# Substitutions in an antibody Fv modelled against a bacterial DUF4258 domain-containing protein

Target, a DUF4258 domain-containing protein: MTAKQWPAWWAWELELSPHLAKRMVDRGFTEVELRRMLEYAQGHESDVVEGRFVVAVRHAGRPWEVIVEPDGERRLLVVVTAYPVERDTP

Starting Fv, numbered sequentially along each chain (H: marks heavy-chain residues and L: light-chain residues; target residues have no prefix): VH: EVQLLESGGGLVQPGGSLRLSCAASGFSLSIRESSWVRQAPGKGLEWVSAISDSSGSTYYADSVKGRFTISRDNSKNTLYLQMNSLRAEDTAVYYCAKSTLGYTGVGFWGQGTLVTVSS VL: DIVMTQSPDSLAVSLGERATINCKSSQSLYNSDLFENLLAWYQQKPGQPPKLLIYWADTRESGVPDRFSGSGSGTDFTLTISSLQAEDVAVYYCQQTLQYPYTFGQGTKVEIK

All structures and binding effects described here are computed predictions, not measurements.

Variant 1. With L:E36Q and L:W56Y in place, the target is predicted to be engaged less well than by the starting design. L:Glu36 in CDR-L1 forms salt bridges with the helical residues Arg23 and Arg27, while L:Trp56 in CDR-L2 packs against Arg23 and Tyr83. The variant cannot be placed reliably on the target, so its contacts are unknown. Losing the charge or shrinking the ring could each be responsible.

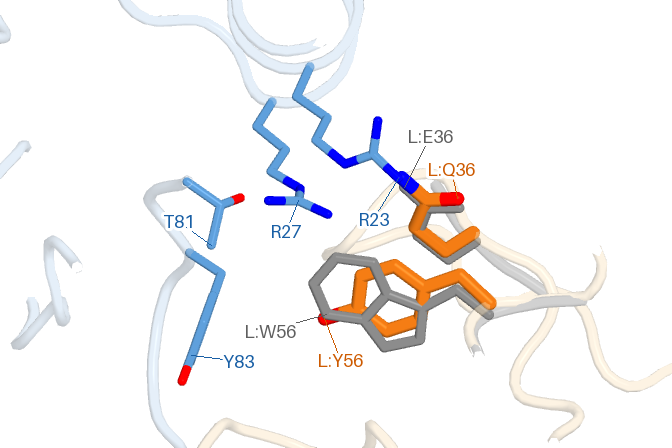
L:W56Y and L:E36Q laid onto the earlier design's pose near Arg23, Arg27, Thr81 and Tyr83, with old side chains in gray, new ones in orange and target residues in blue. Dashes in these pictures mark polar contacts in a single prediction; only those that persist from model to model count as bonds in the text.

Variant 2. The pair H:R32K and H:Y103R lowers predicted affinity and leaves the binding mode uncertain. H:Arg32 in CDR-H1 forms salt bridges with Asp47 and Glu65 and hydrogen-bonds to Tyr83, whereas H:Tyr103 in CDR-H3 only grazes Glu86. Lysine keeps the charge but lacks the broad guanidinium group, so it may be unable to serve all these partners.

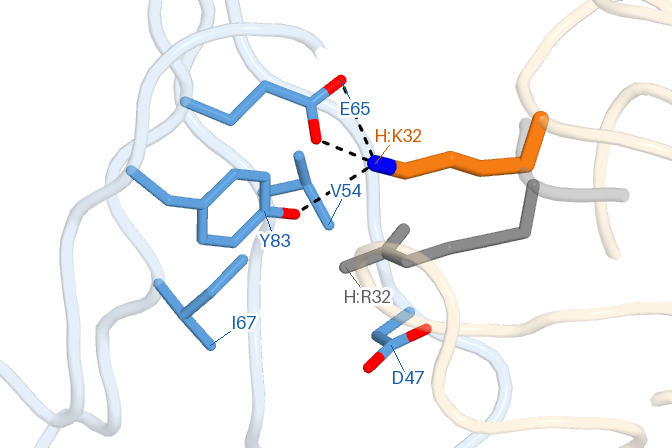
H:R32K beside Asp47, Val54, Glu65, Ile67 and Tyr83.

Variant 3. When H:F27V, H:R32K and H:S54T are combined, binding is expected to decrease, and no dependable pose emerges. H:Phe27 in CDR-H1 packs against Val48, which a short valine may not reach, and H:Ser54 in CDR-H2 has no stable contact to lose. The recurrence of H:R32K casts suspicion on lysine without isolating its effect.

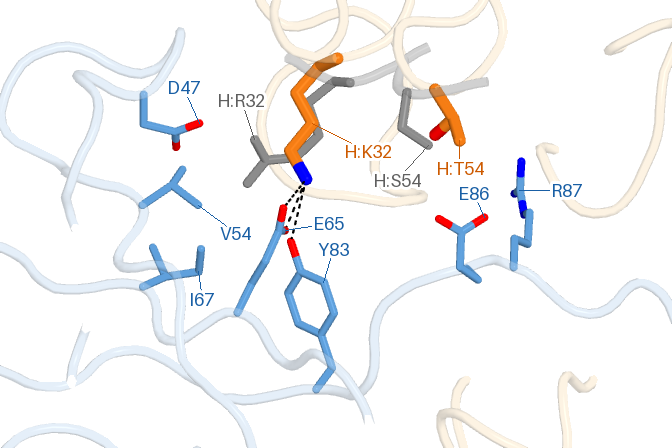
H:R32K and H:S54T with Asp47, Val54, Glu65, Ile67, Tyr83, Glu86 and Arg87.

Variant 4. Comparing H:T100A plus H:F108L with the best design so far gives about the same predicted binding. In CDR-H3, H:Thr100 packs against Val49, and H:Phe108 against Val48 and Val49. H:Ala100 merely brushes this loop, and H:Leu108 retains only Val48. Elsewhere, H:Arg32 gains Val54, L:Glu36 hydrogen-bonds to His19, L:Trp56 trades Arg23 for Thr81, and L:Asp33 loses its salt bridge with Arg62. These shifts may offset one another. Neither substitution is carried forward.

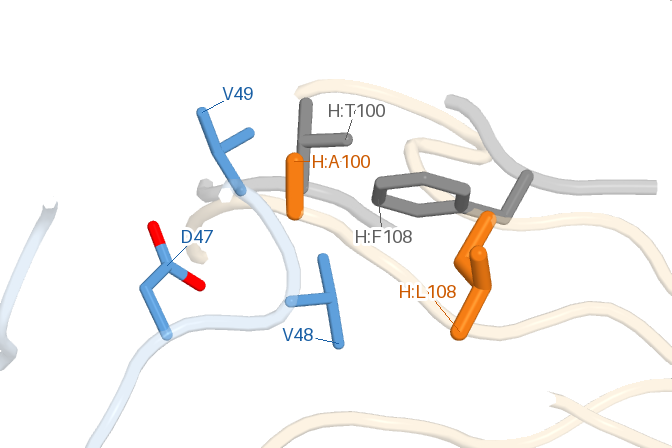
H:T100A and H:F108L beside Asp47, Val48 and Val49.

Variant 5. The H:F108E and L:E36S substitutions reduce predicted affinity, and the modelled complex is too uncertain to read. The first puts a charge where phenylalanine covers the nonpolar Val48 and Val49. The second removes the acid that pairs with Arg23 and Arg27. Either mismatch could explain the result.

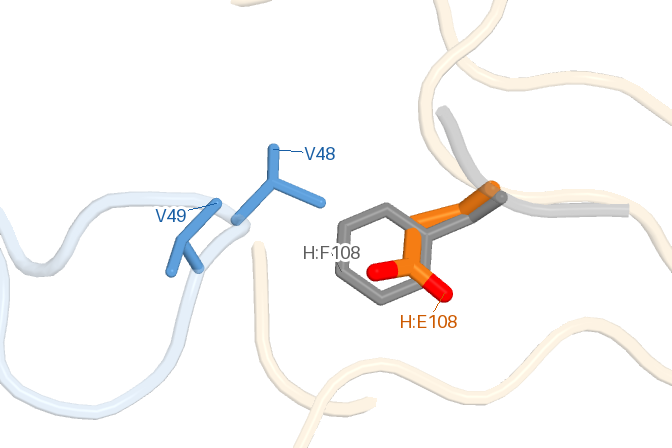
H:F108E laid onto the earlier design's pose, next to Val48 and Val49.

Variant 6. With H:R32Y, L:L34F and L:T59D in place, the target is predicted to be engaged less well, with no clear pose. Tyrosine cannot reproduce the salt bridges of H:Arg32. L:Leu34 in CDR-L1 packs against Tyr83 and hydrogen-bonds through its backbone to Arg27, an arrangement that a rigid ring might crowd. L:Thr59 in CDR-L2 hydrogen-bonds to Arg23. Aspartate could in principle pair with that arginine, but any benefit is hidden here.

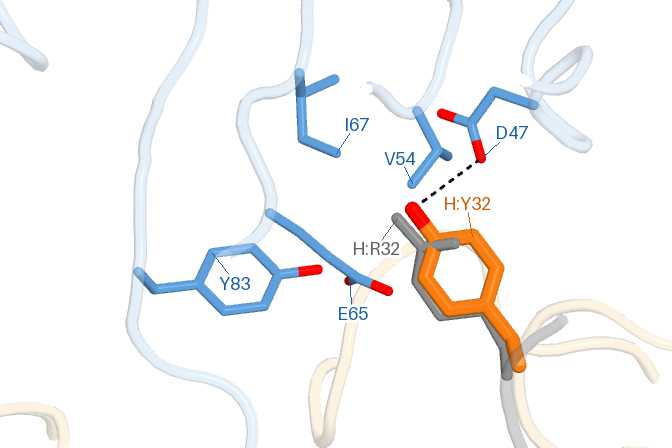
H:R32Y among Asp47, Val54, Glu65, Ile67 and Tyr83.

Variant 7. Introducing H:R32K with H:L101T lowers predicted affinity and leaves the Fv's placement unresolved. H:Leu101 in CDR-H3 packs against the strand residues Ile67 and Thr81, which the shorter, more polar threonine probably covers less well. Lysine at H:32 again accompanies a decline, though with a different partner substitution.

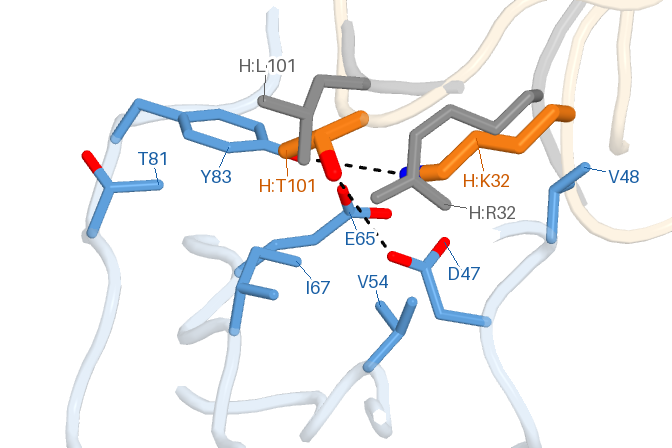
H:R32K and H:L101T with Asp47, Val48, Val54, Glu65, Ile67, Thr81 and Tyr83.

Variant 8. Once H:L101E and H:F108Y are made, binding is expected to decrease, and the new contacts cannot be assigned. Glutamate would bring a charge against Ile67 and Thr81, and tyrosine adds a hydroxyl to the ring that rests on Val48 and Val49. Together with variant 7, this suggests that H:101 needs a nonpolar side chain.

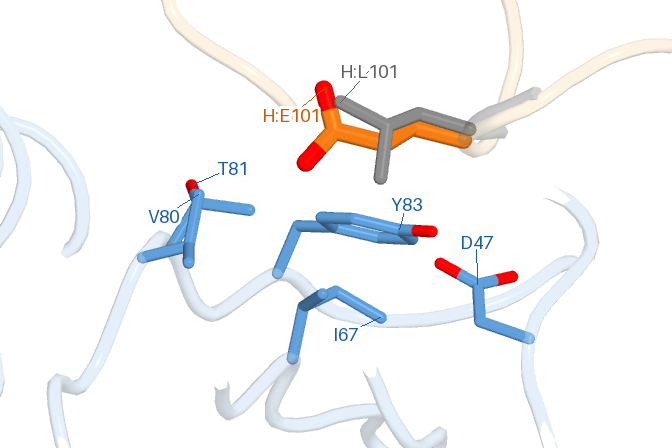
H:L101E near Asp47, Ile67, Val80, Thr81 and Tyr83.

Variant 9. Set against the best design so far, H:S99D plus H:Y103D gives weaker predicted binding and no trustworthy pose. The original CDR-H3 residues make only glancing contact, H:Ser99 with Val48 and H:Tyr103 with Glu86, so lost contacts explain little. Repulsion is plausible, because both aspartates would approach target loops that carry acids, including Asp47 and Glu86.

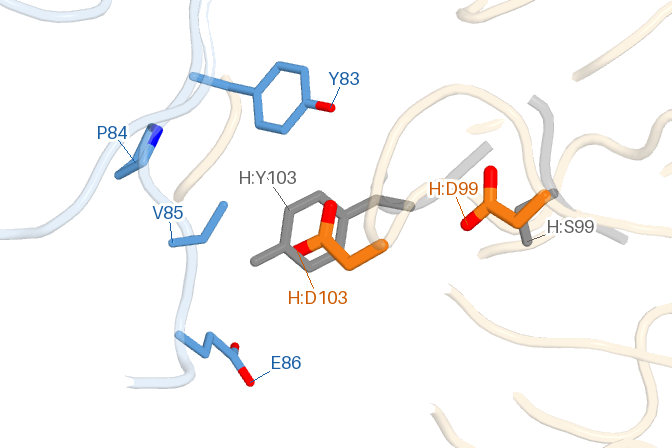
H:Y103D and H:S99D with Tyr83, Pro84, Val85 and Glu86.

Variant 10. The H:F27H and H:T100V substitutions enhance predicted affinity, and this variant becomes the best design so far. H:His27 preserves the ring's packing against Val48, while H:Val100 exchanges threonine's packing on Val49 for light contact with Asp47, Val49 and Arg52. The backbone of H:Glu1 gains a hydrogen bond to Glu50, but L:Leu34 loses Tyr83 and L:Trp56 loses Arg23. These contacts do not clearly account for the gain.

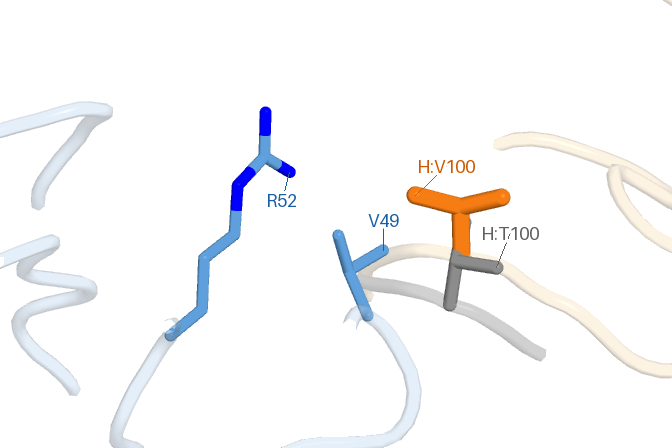
H:T100V beside Val49 and Arg52.

Variant 11. With H:R32F, L:L34I and L:F35L in place, the target is predicted to be engaged far less well, and the pose becomes unreliable. Phenylalanine can supply none of the polar bonds of H:Arg32, which by now also packs against Val48. Isoleucine branches close to the backbone that bonds to Arg27, and leucine removes the CDR-L1 ring that lies on Asp26 and Arg27. Losing the arginine is a likely contributor.

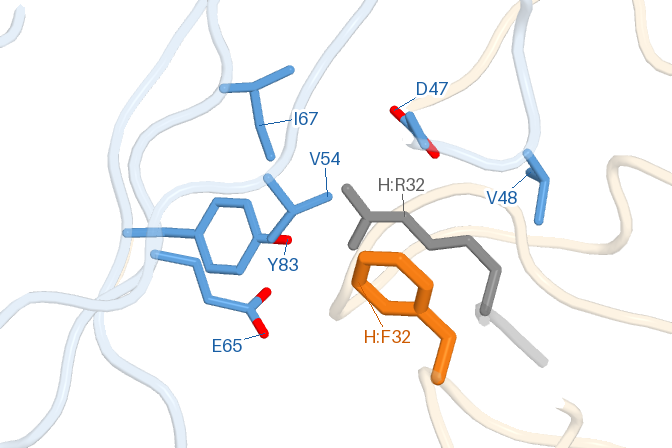
H:R32F among Asp47, Val48, Val54, Glu65, Ile67 and Tyr83.

Variant 12. The pair H:G102Q and L:L34M raises predicted affinity by a large margin, and both substitutions are carried forward. H:Gly102 in CDR-H3 offers only a backbone hydrogen bond to Tyr83. Glutamine keeps it, packs against Tyr83 and Val85, and hydrogen-bonds to the backbone of Pro84. L:Met34 retains the backbone bond to Arg27 and restores packing against Tyr83. The long, flexible side chains appear to enclose this tyrosine more fully, although their contributions are not separated.

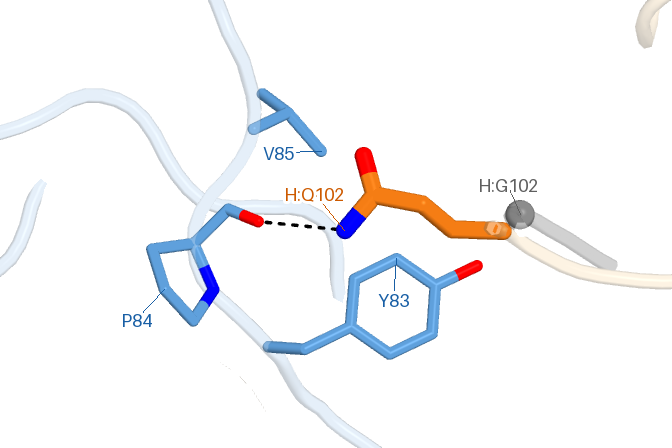
H:G102Q beside Tyr83, Pro84 and Val85.

Variant 13. When H:V106A, L:F35Y and L:T59V are added, binding is expected to increase, making this the best design so far. L:Tyr35 keeps the ring's packing against Asp26 and Arg27 and adds a hydrogen bond to the Asp26 backbone. L:Val59 packs against His19, which threonine only skims at this stage. Neither residue at H:106 in CDR-H3 holds a stable target contact, and H:Ile31 loses Val48. The light-chain contacts are the most apparent explanation, but no substitution is tested alone.

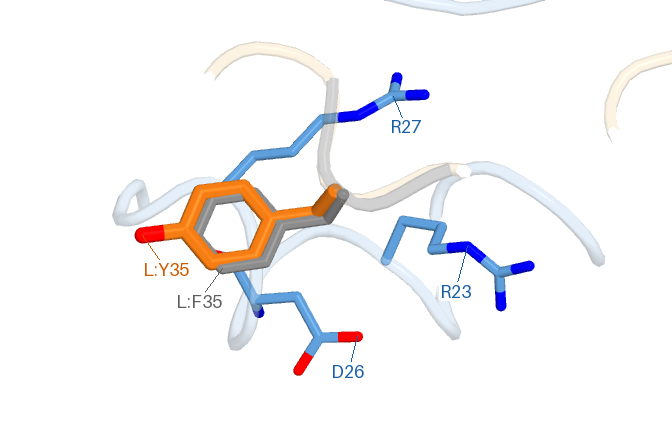
L:F35Y beside Arg23, Asp26 and Arg27.

Variant 14. Comparing L:M34L plus L:V59P with the best design so far gives far weaker predicted binding. Local contacts explain little: L:Leu34 still bonds to Arg27 and packs against Tyr83, and L:Pro59 still packs against His19. Elsewhere, H:Ile31 regains Val48, while H:Gln102 loses its hydrogen bond to Pro84. Branched leucine may disturb the fit around Tyr83, or proline may strain CDR-L2.

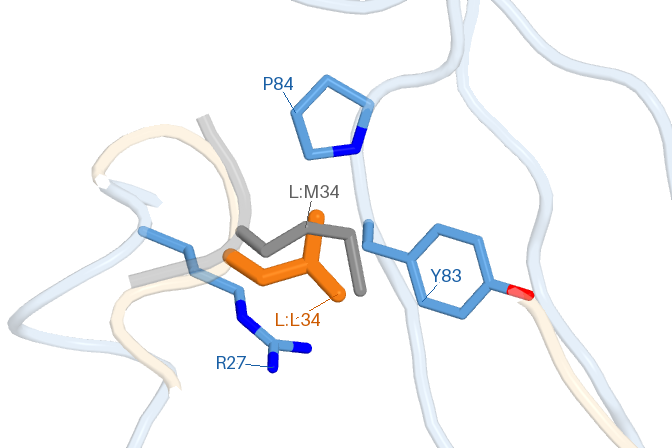
L:M34L near Arg27, Tyr83 and Pro84.

Variant 15. The H:Y103D and H:F108L substitutions reduce predicted affinity. H:Tyr103 now hydrogen-bonds to Glu86, and aspartate instead places a like charge beside it. H:Leu108 keeps Val48 but loses Val49, and H:Ile31 loses Asp47. New contacts from H:Leu101 to Tyr83 and from H:Gln102 to Glu86 do not compensate. Because H:F108L is part of a neutral pair in variant 4 and H:Y103D also accompanies a decline in variant 9, repulsion is the likelier cause.

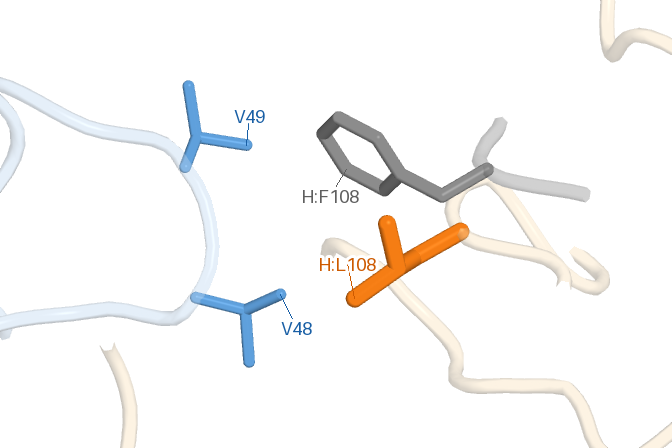
H:F108L beside Val48 and Val49.

The best design overall is variant 13, which carries H:F27H, H:T100V, H:G102Q, H:V106A, L:L34M, L:F35Y and L:T59V. It has a confidently modelled interface and is predicted to bind far better than the starting Fv.

Final sequence: VH: EVQLLESGGGLVQPGGSLRLSCAASGHSLSIRESSWVRQAPGKGLEWVSAISDSSGSTYYADSVKGRFTISRDNSKNTLYLQMNSLRAEDTAVYYCAKSVLQYTGAGFWGQGTLVTVSS VL: DIVMTQSPDSLAVSLGERATINCKSSQSLYNSDMYENLLAWYQQKPGQPPKLLIYWADVRESGVPDRFSGSGSGTDFTLTISSLQAEDVAVYYCQQTLQYPYTFGQGTKVEIK

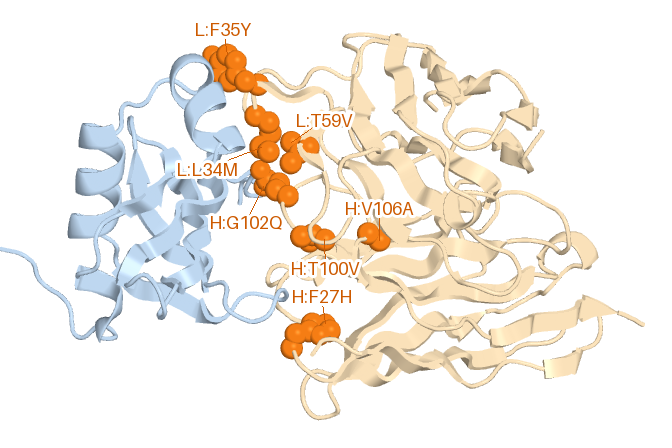
The final complex, with the target in pale blue, the binder in pale orange and side chains that differ from the start as orange spheres.

The predictions favor complementary charges and close packing around Tyr83, with the caveat that every variant combines substitutions. Asp47 and Glu65 are best met by arginine at H:32, and Arg23 and Arg27 by glutamate at L:36. In the final model, L:Asp58 also pairs with Arg23, and L:Asp33 with Arg62. Around Tyr83, the preferred residues are glutamine at H:102, whose amide reaches the Pro84 backbone, methionine at L:34 and tryptophan at L:56.

Nonpolar patches are matched by leucine at H:101 for Ile67 and Thr81, and by phenylalanine at H:108 for Val48 and Val49, with a ring at H:27 also covering Val48. Valine at L:59 suits His19, while tyrosines at L:35 and H:103 supply hydrogen bonds to the Asp26 backbone and to Glu86.

The predictions argue against replacing H:Arg32, even with lysine, against neutralizing L:Glu36, and against polar residues at H:101. They also disfavor acids at H:99, H:103 or H:108, and the combination of leucine at L:34 with proline at L:59.